Mutating a minibinder against RNA polymerase subunit sigma-24

The target is RNA polymerase subunit sigma-24, with this sequence: MDPREEQEFAAYFAAKRDSVRRTAYMLCGDWHRADDLAQTAFVALHRRWRKVRDREALDAYVRKTLVRAAIDESRRPWRRERQTEDGSDLPEPAASGPQDTLGDSVATREDLLAGLKQVPPRQRAVLVLRYFDGLDVSGVAGVLGCSEGNVKSQTARGLAALRKALGTEVDAHG

The starting binder is: MDELLKKIKEKLESEGNEEVKARLKSALNFYEEFKKEYENEDGDEVEEIPQKVFRPYFNYIISQ

Co-folded model of the target and the binder:
């Protein structure tokens, strides 16, 4: 890319980085994985920067890439088993987690996030796109490459799954 | 929770940043749609569980 195009990408990245990280976190429930997902989406966008012509298409491309990566990761149940048996340096750097000095209020979303982690990944993606990113049914259908009817049915199933997940925990607290 | 919802709606009306407004609107919509899952509880209209779950999220959203 020439210098002008690099500057344009850097401006877009700076404007969207935090929101994309937050969306990724809502999709997977882990800040380390969220950073990896966000990086994947922006690297893919950078490689195609000259081909994507308008800002709405940029946002859609990033969201599509992000969600597909998150769903694909959840379809690989064997990854958890394989990585733990290695025994090599999996020690997670404690400092890579969210720090309270940044005002990140993980505790303020703990019950909702815990419930979302129990919602099936495709349904979770629909809830996140509709209700955290604020896309309408048509926008979500475009991101996921499915029908609007499918978006509506997955929303209904996702809300029911979320209620079930949260009912068992919140009822215990009273 | 009524006080918190009032604060969100007031912030929504005074907010000039379209991205922040969209997040506030989406949060309110999520809460309203999630409450519908509890309409079939006996004797209830709402509220205790959805309010408990969403109060921390609404506090976070307002602080942004």
């Amino acid at each position: 890319m020439d210098p002008r195009e690099e500057q344009e990408f850097a401006a877009y990245f700076a404007a969207k980085r935090d929101s994309v990280r937050r969306t990724a976190y809502m999709l997977c429930g882990d800040w380390h994985r969220a950073d990896d997902l966000a990086q994947t989406a922006f690297v893919a966008l950078h490689r195609r920067w000259r081909k994507v012509r308008d800002r709405e298409a940029l946002d859609a491309y990033v969201r599509k890439t992000l969600v597909r990566a998150a769903i694909d990761e959840s379809r690989r149940p064997w990854r958890r088993e394989r990585q733990t048996e290695d025994g090599s340096d999996l020690p997670e750097p404690a400092a890579s987690g969210p720090q309270d000095t940044l005002g990140d209020s993980v505790a303020t979303r703990e019950d909702l996030l815990a419930g979302l982690k129990q919602v099936p990944p495709r349904q979770r993606a629909v809830l996140v796109l509709r209700y955290f990113d604020g896309l309408d049914v048509s926008g979500v259908a475009g991101v996921l490459g499915c029908s609007e009817g499918n978006v509506k049915s997955q929303t209904a199933r996702g809300l029911a799954a979320l209620r079930k997940a949260l009912g068992t925990e919140v009822d215990a607290h009273g | 929770m009524d006080e918190l919802l009032k604060k969100i709606k007031e912030k929504l009306e005074s907010e000039g940043n379209e991205e922040v407004k969209a997040r506030l609107k989406s949060a309110l919509n999520f809460y309203e749609e999630f409450k519908k899952e509890y309409e079939n509880e006996d004797g209830d209209e709402v509220e205790e569980i959805p309010q408990k779950v969403f109060r921390p999220y609404f506090n976070y959203i307002i602080s942004q």

All structures and outcomes here are computed, so they reflect predictions and not measured affinities.

What happens when the starting binder takes Arg23Tyr and Glu37Asp? Predicted binding is weaker, and neither mutation is kept. Binder Arg23 sits near the like-charged target Arg22, while Glu37 rests against target Leu159 and Arg163, with a backbone hydrogen bond to the latter. The mutant cannot be placed reliably on the target, so the cause is unclear.

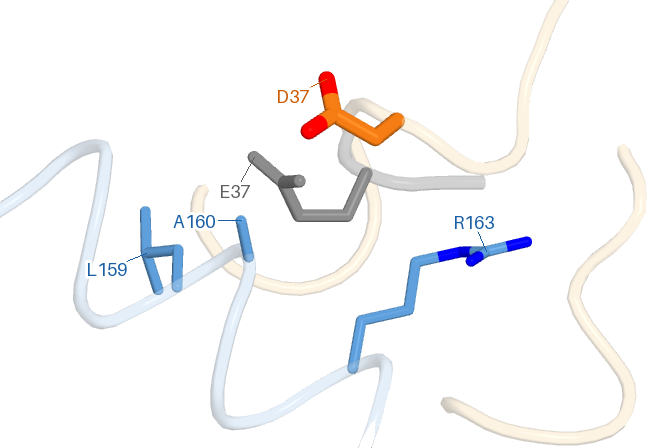
Glu37Asp overlaid on the earlier pose near target Leu159 and Arg163, with the old side chain gray, the new one orange and target residues blue. These views use one predicted model apiece and draw its polar contacts as dashes; a bond that most other predictions lack is treated as absent in the text.

How do Phe30Asn and Phe34Tyr fare? The calculation strongly disfavors them, and the starting design stays. Binder Phe30 lies against target Leu112, Tyr131 and Leu162, and Phe34 against target Leu162, Arg163 and Leu166. No dependable complex emerges, but both mutations bring polar groups to a largely hydrophobic surface, where shedding their water is probably costly.

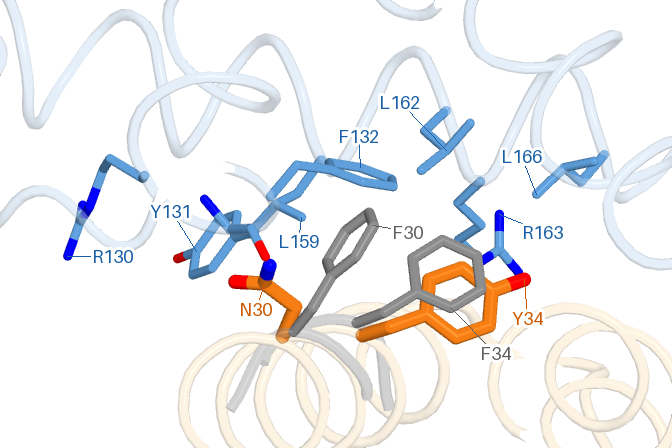
Phe30Asn and Phe34Tyr overlaid on the earlier pose, with target Tyr131, Leu162, Arg163 and Leu166.

What about Glu37Phe, Tyr38Ala and Tyr60Asp together? They are dropped, as predicted binding is much weaker. Binder Glu37 and Tyr38 both touch target Arg163, and Tyr60 meets target Ser105 and Arg109. The mutant exchanges an acid for a ring and removes two other rings, but its placement is uncertain and no single mutation can be blamed.

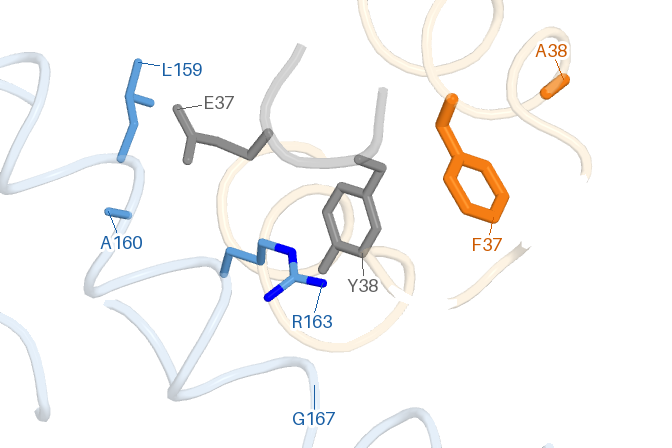
Glu37Phe and Tyr38Ala on the earlier pose, beside target Leu159, Arg163 and Gly167.

What does Glu33Lys do alone? It greatly weakens predicted binding and is discarded. Binder Glu33 leans on target Tyr131, with target Arg130 nearby. The lysine's contacts cannot be modelled with confidence, though a reasonable inference is that this positively charged neighborhood suits an acid better than a base.

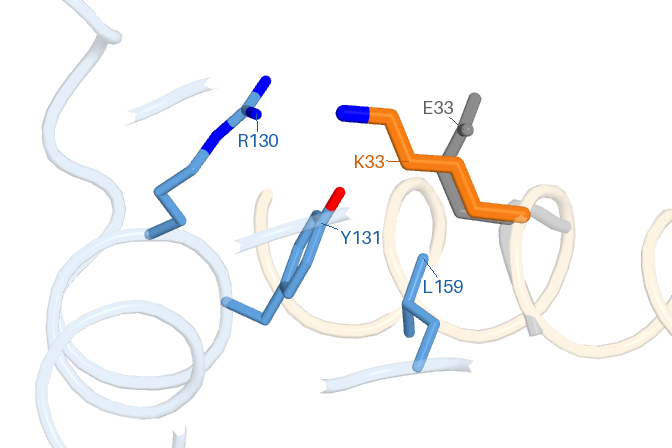
Glu33Lys on the earlier pose, with target Arg130, Tyr131 and Leu159.

How does the binder respond to Phe34Trp, Glu37Asp and Tyr38Trp? This mutant is heavily disfavored and set aside. All three original residues gather around target Arg163, and Phe34 also reaches target Leu162 and Leu166. Two tryptophans might crowd that space, although there is no trustworthy pose to confirm it.

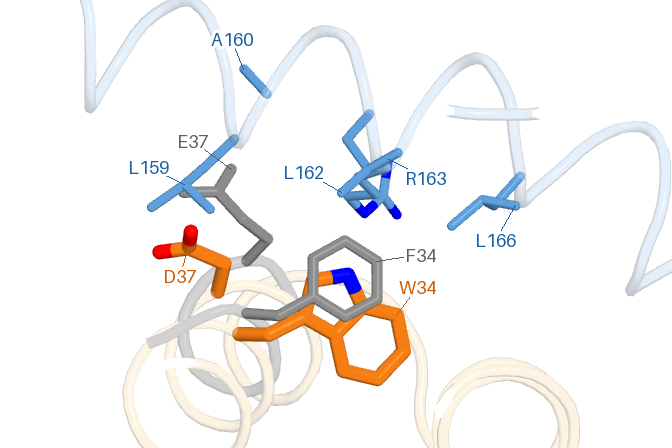
Phe34Trp and Glu37Asp superimposed on the earlier pose, near target Leu159, Leu162, Arg163 and Leu166.

What follows from Arg23His with Ala27Asp? Predicted binding falls sharply, leaving the start as the best design so far. Histidine should lessen repulsion from target Arg22, but aspartate puts a charge where binder Ala27 only grazes target Tyr131. That charge may be hard to accommodate, though the mutant's position is unresolved and the two effects cannot be separated.

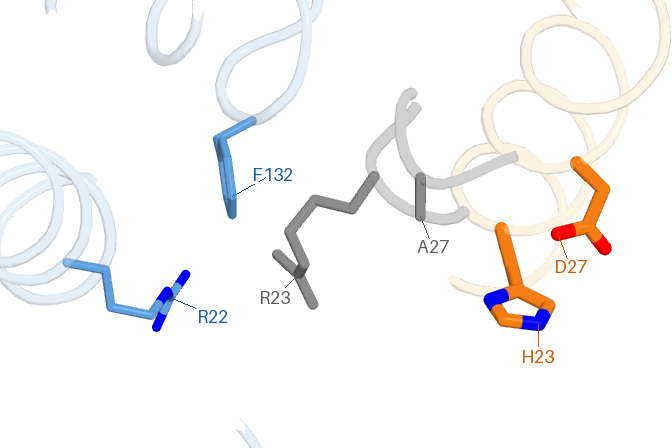
Arg23His and Ala27Asp on the earlier pose, with target Arg22 and Phe132.

Where do Ile49Val, Lys52Ile and Phe54Tyr lead? They lead to much weaker predicted binding and are not retained. Binder Ile49 contacts target Val170, Phe54 contacts target Leu112, and Lys52 has no lasting partner on the target. Shortening one hydrophobic side chain and adding a hydroxyl to another could spoil the fit, but the calculation offers no reliable structure.

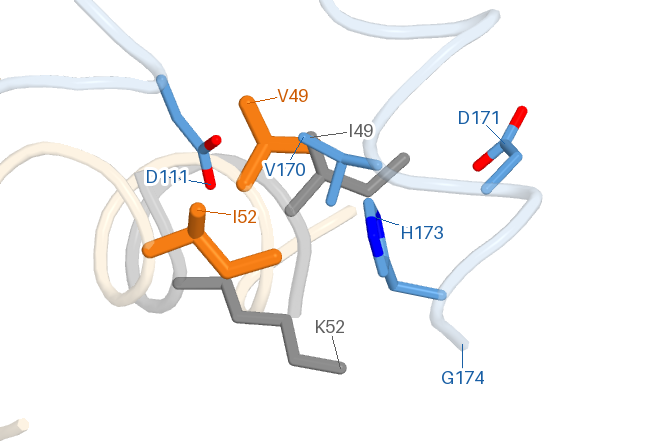
Lys52Ile and Ile49Val overlaid on the earlier pose, near target Asp111 and Val170.

What do Glu33Asp, Glu37Val and Ile61Leu do together? The calculation favors them, and all three enter the best design so far. The shorter Asp33 still rests on target Tyr131 and now hydrogen bonds to it. Val37 preserves the contacts with target Leu159 and Arg163, including the backbone hydrogen bond, while position 61 has no steady target contact before or after.

Elsewhere, binder Phe34 gains target Leu159, Val53 gains target Asp111, and Glu47 forms a salt bridge with target Arg163, while binder Asn29, Pro56 and Tyr60 lose contacts. The new hydrogen bond plausibly helps, but no mutant isolates it.

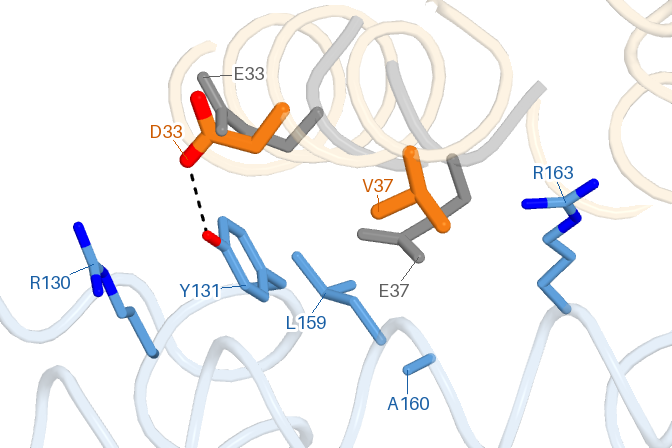
Glu37Val and Glu33Asp with target Arg130, Tyr131, Leu159 and Arg163.

What is the effect of adding Tyr38Glu and Tyr60Trp? Predicted binding is weaker, so both are left behind. Glu38 still touches target Arg163, and Trp60 reaches target Met26, Arg109 and Phe132, where tyrosine only brushed target Arg22. The binder shifts, pairing its Asp33 with target Arg130 and its Tyr57 with target Tyr131. However, binder Phe30 and Phe34 both lose target Leu162, and Phe30 loses target Phe132, which may outweigh the gains.

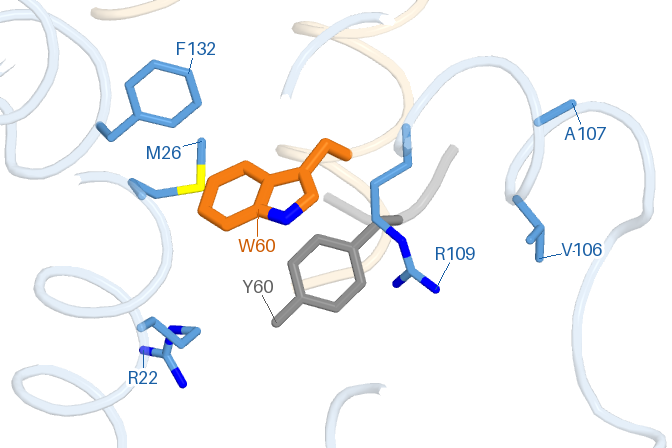
Tyr60Trp with target Arg22, Met26, Arg109 and Phe132.

How do Asp33Ile and Tyr38Trp compare with the best design so far? They are strongly disfavored and go no further. Isoleucine's side chain cannot make the hydrogen bond to target Tyr131, and tryptophan adds bulk beside target Arg163. Either could matter, and the mutant has no convincing placement.

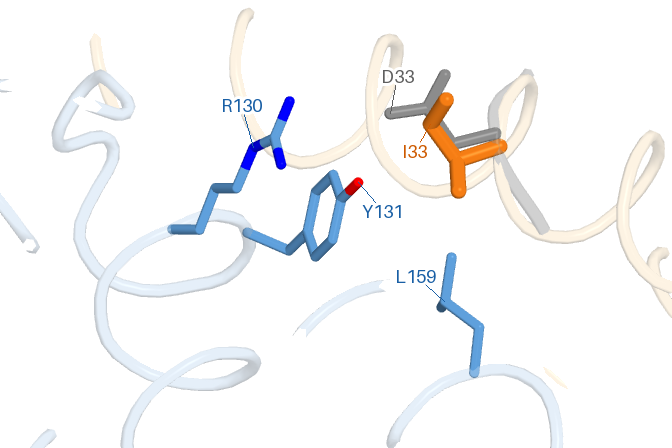
Asp33Ile on the earlier pose, beside target Arg130, Tyr131 and Leu159.

What comes of Glu19Arg, Arg23Lys and Phe34His? Binding is predicted to be far weaker, and none is kept. The mutant's pose is uncertain, but chemistry suggests possible causes. Arg19 reverses the charge that formed a salt bridge with target Lys16, and Lys23 remains positive near target Arg22. His34 offers a smaller, more polar ring to target Leu159, Leu162 and Leu166.

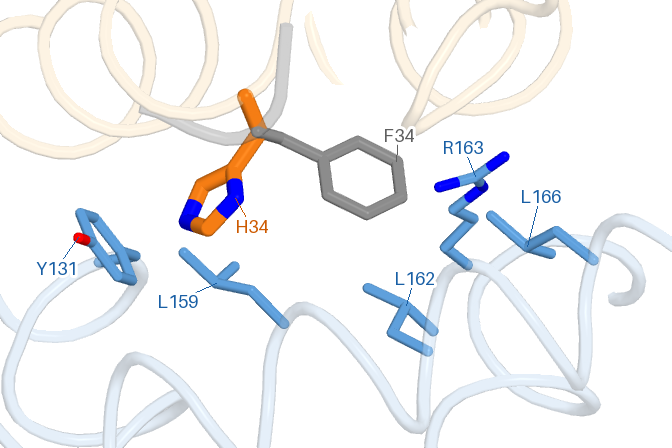
Phe34His superimposed on the earlier pose, among target Leu159, Leu162, Arg163 and Leu166.

Does Ser26Ala make a difference? Predicted binding is stronger, and the mutation is carried forward. Both serine and alanine sit against target Tyr131, so the contacts alone do not explain the gain. A small nonpolar side chain may suit the aromatic ring better, and alanine may also steady the binder's second helix.

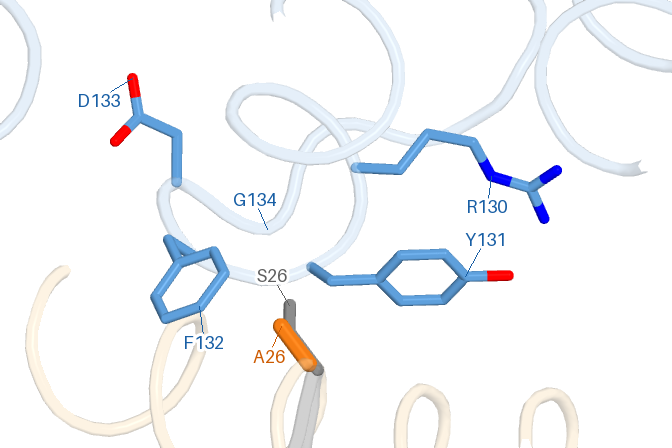
Ser26Ala with target Tyr131, Phe132 and Gly134.

How does a mutant with Glu19Ala, Phe34Ser and Tyr57Phe perform? It is disfavored by a wide margin and dropped. Ala19 loses the salt bridge to target Lys16, and Ser34 merely skims target Leu159, giving up the ring's broad packing. Phe57 keeps target Phe132 and adds target Tyr131. The binder moves and finds other contacts, including a salt bridge from its Asp33 to target Arg130, but these apparently cannot make up the losses.

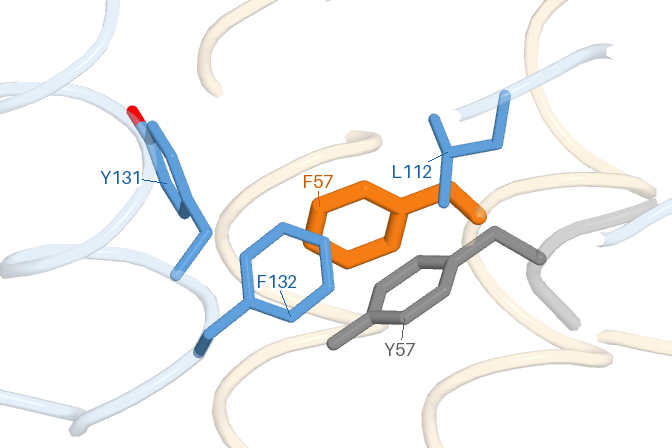
Tyr57Phe with target Leu112, Tyr131 and Phe132, the old binder overlaid on the new pose.

What happens with Glu41Arg and Pro56His? Predicted binding weakens greatly, and the best design so far stands. Arg41 still touches target Arg163, but a salt bridge has become a meeting of like charges. His56 makes only glancing contact with target Thr108 and Arg109, whereas proline rested on that threonine. Repulsion is a likely contributor, though neither mutation is tested alone.

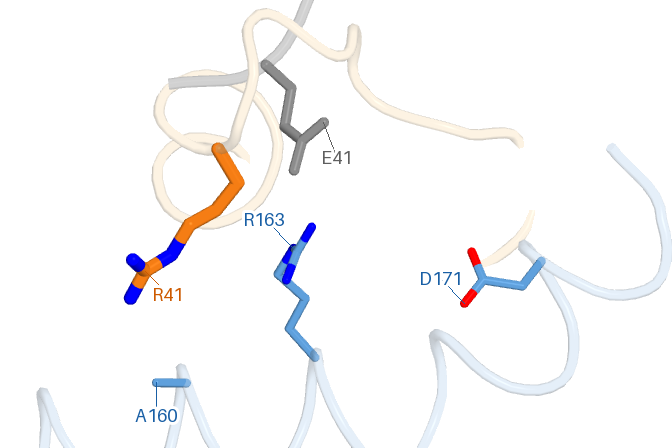
Glu41Arg with target Ala160, Arg163 and Asp171.

What does removing a hydroxyl through Tyr38Phe do? The calculation strongly disfavors it, so tyrosine stays. Either ring lies against target Arg163, although the binder's pose changes. The contacts do not account for so large an effect.

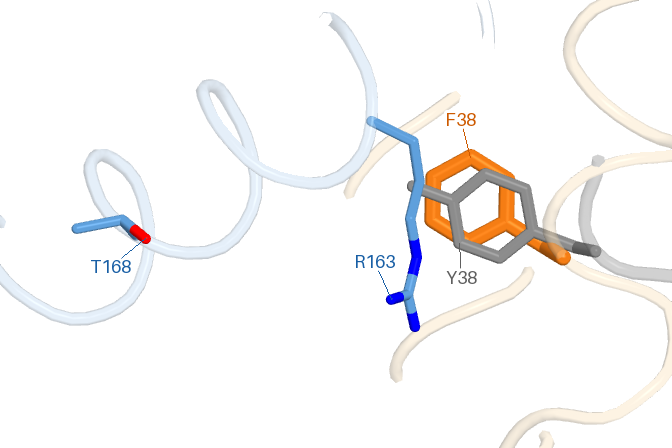
Tyr38Phe with target Arg163 and Thr168.

And Asp33Phe by itself? It gives far weaker predicted binding and is discarded. No reliable complex is found, and phenylalanine cannot reproduce aspartate's hydrogen bond to target Tyr131. Together with the lysine and isoleucine mutants, this suggests that binder position 33 prefers an acid to a basic or hydrophobic side chain.

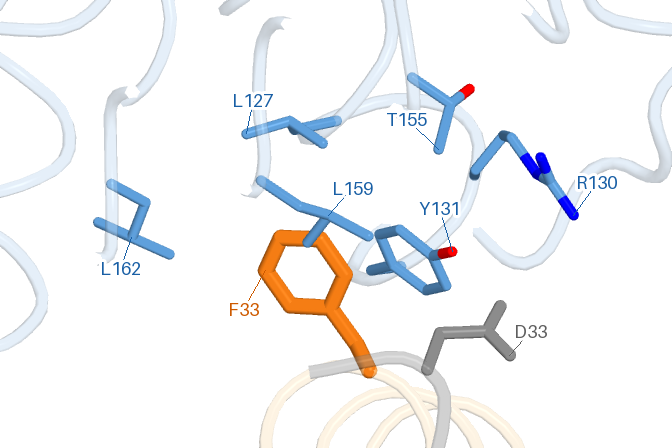
Asp33Phe on the earlier pose, with target Arg130, Tyr131, Thr155 and Leu159.

How are Glu19Asp, Phe30Leu and Phe34Val received? They are disfavored and not adopted. The shorter Asp19 scarcely reaches target Lys16, losing the salt bridge. Leu30 holds target Tyr131 and Phe132 but loses target Leu112, Leu159 and Leu162, and Val34 only brushes its leucine partners. Binder Tyr38 gains a hydrogen bond to the backbone of target Arg163. Reach seems to matter even when charge and hydrophobic character are conserved.

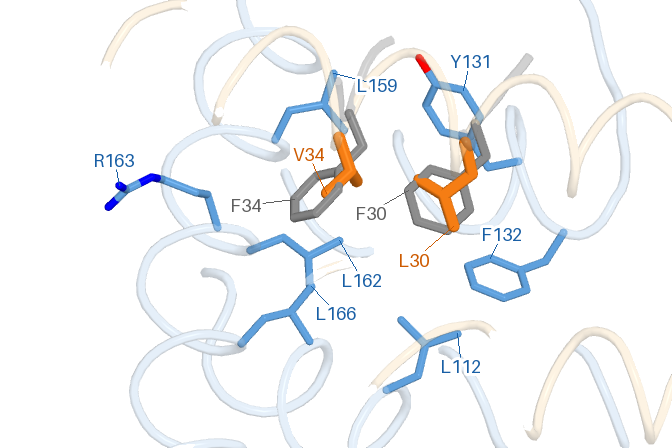
Phe30Leu and Phe34Val with target Leu112, Tyr131, Phe132, Leu159, Leu162 and Leu166.

What results from Glu18Pro and Pro50Ala? Predicted binding is stronger, and both are kept. Neither binder position touches the target steadily before or after, yet the pose shifts. Binder Phe34 gains a backbone hydrogen bond to target Arg163, Val46 meets that same arginine, and Ile49 reaches target Gly167, while Val37 leaves target Leu159 and Arg163. Because proline restricts the backbone, these mutations may act by adjusting how the helices sit.

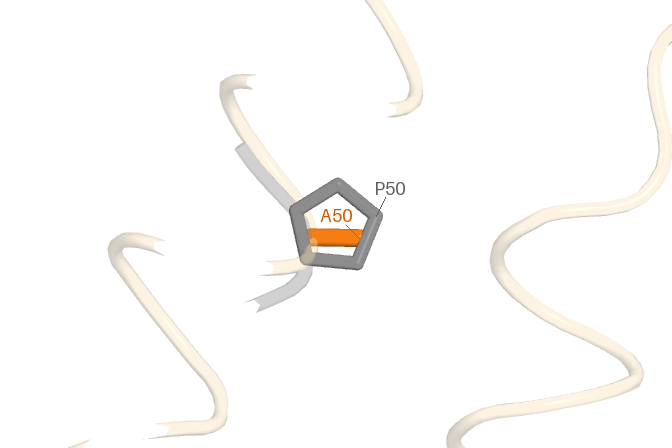
Pro50Ala, with no target residue close enough to be drawn.

The overall best design carries Glu18Pro, Ser26Ala, Glu33Asp, Glu37Val, Pro50Ala and Ile61Leu. Its interface is modelled with confidence, and its predicted binding is much stronger than that of the start.

Its sequence is: MDELLKKIKEKLESEGNPEVKARLKAALNFYEDFKKVYENEDGDEVEEIAQKVFRPYFNYLISQ

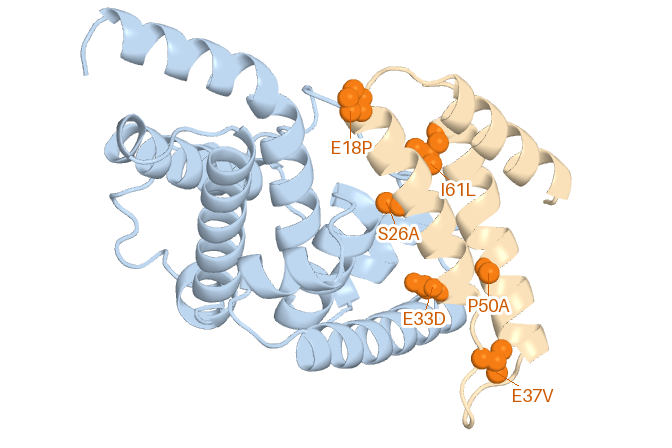
The whole final complex, with the target pale blue, the binder pale orange and side chains that differ from the start as orange spheres.

Against this target, the predictions favor a hydrophobic center with phenylalanines at binder positions 30 and 34, together covering target Leu112, Tyr131, Phe132, Leu159, Leu162 and Leu166. Binder Ile49, Val53 and Tyr57 extend that packing. Beside target Tyr131, they favor alanine over serine at position 26 and an acid at position 33, where aspartate makes a hydrogen bond. Around this center, the favored design keeps Glu19 opposite target Lys16, and Tyr38 and Glu41 against target Arg163.

The clearest things to avoid, each disfavored alone, are lysine or phenylalanine at binder position 33 and phenylalanine at 38. Combined mutations also argue, less directly, against smaller or more polar residues at 30 and 34, tryptophan at 34 or 38, and positive charges at 19 or 41.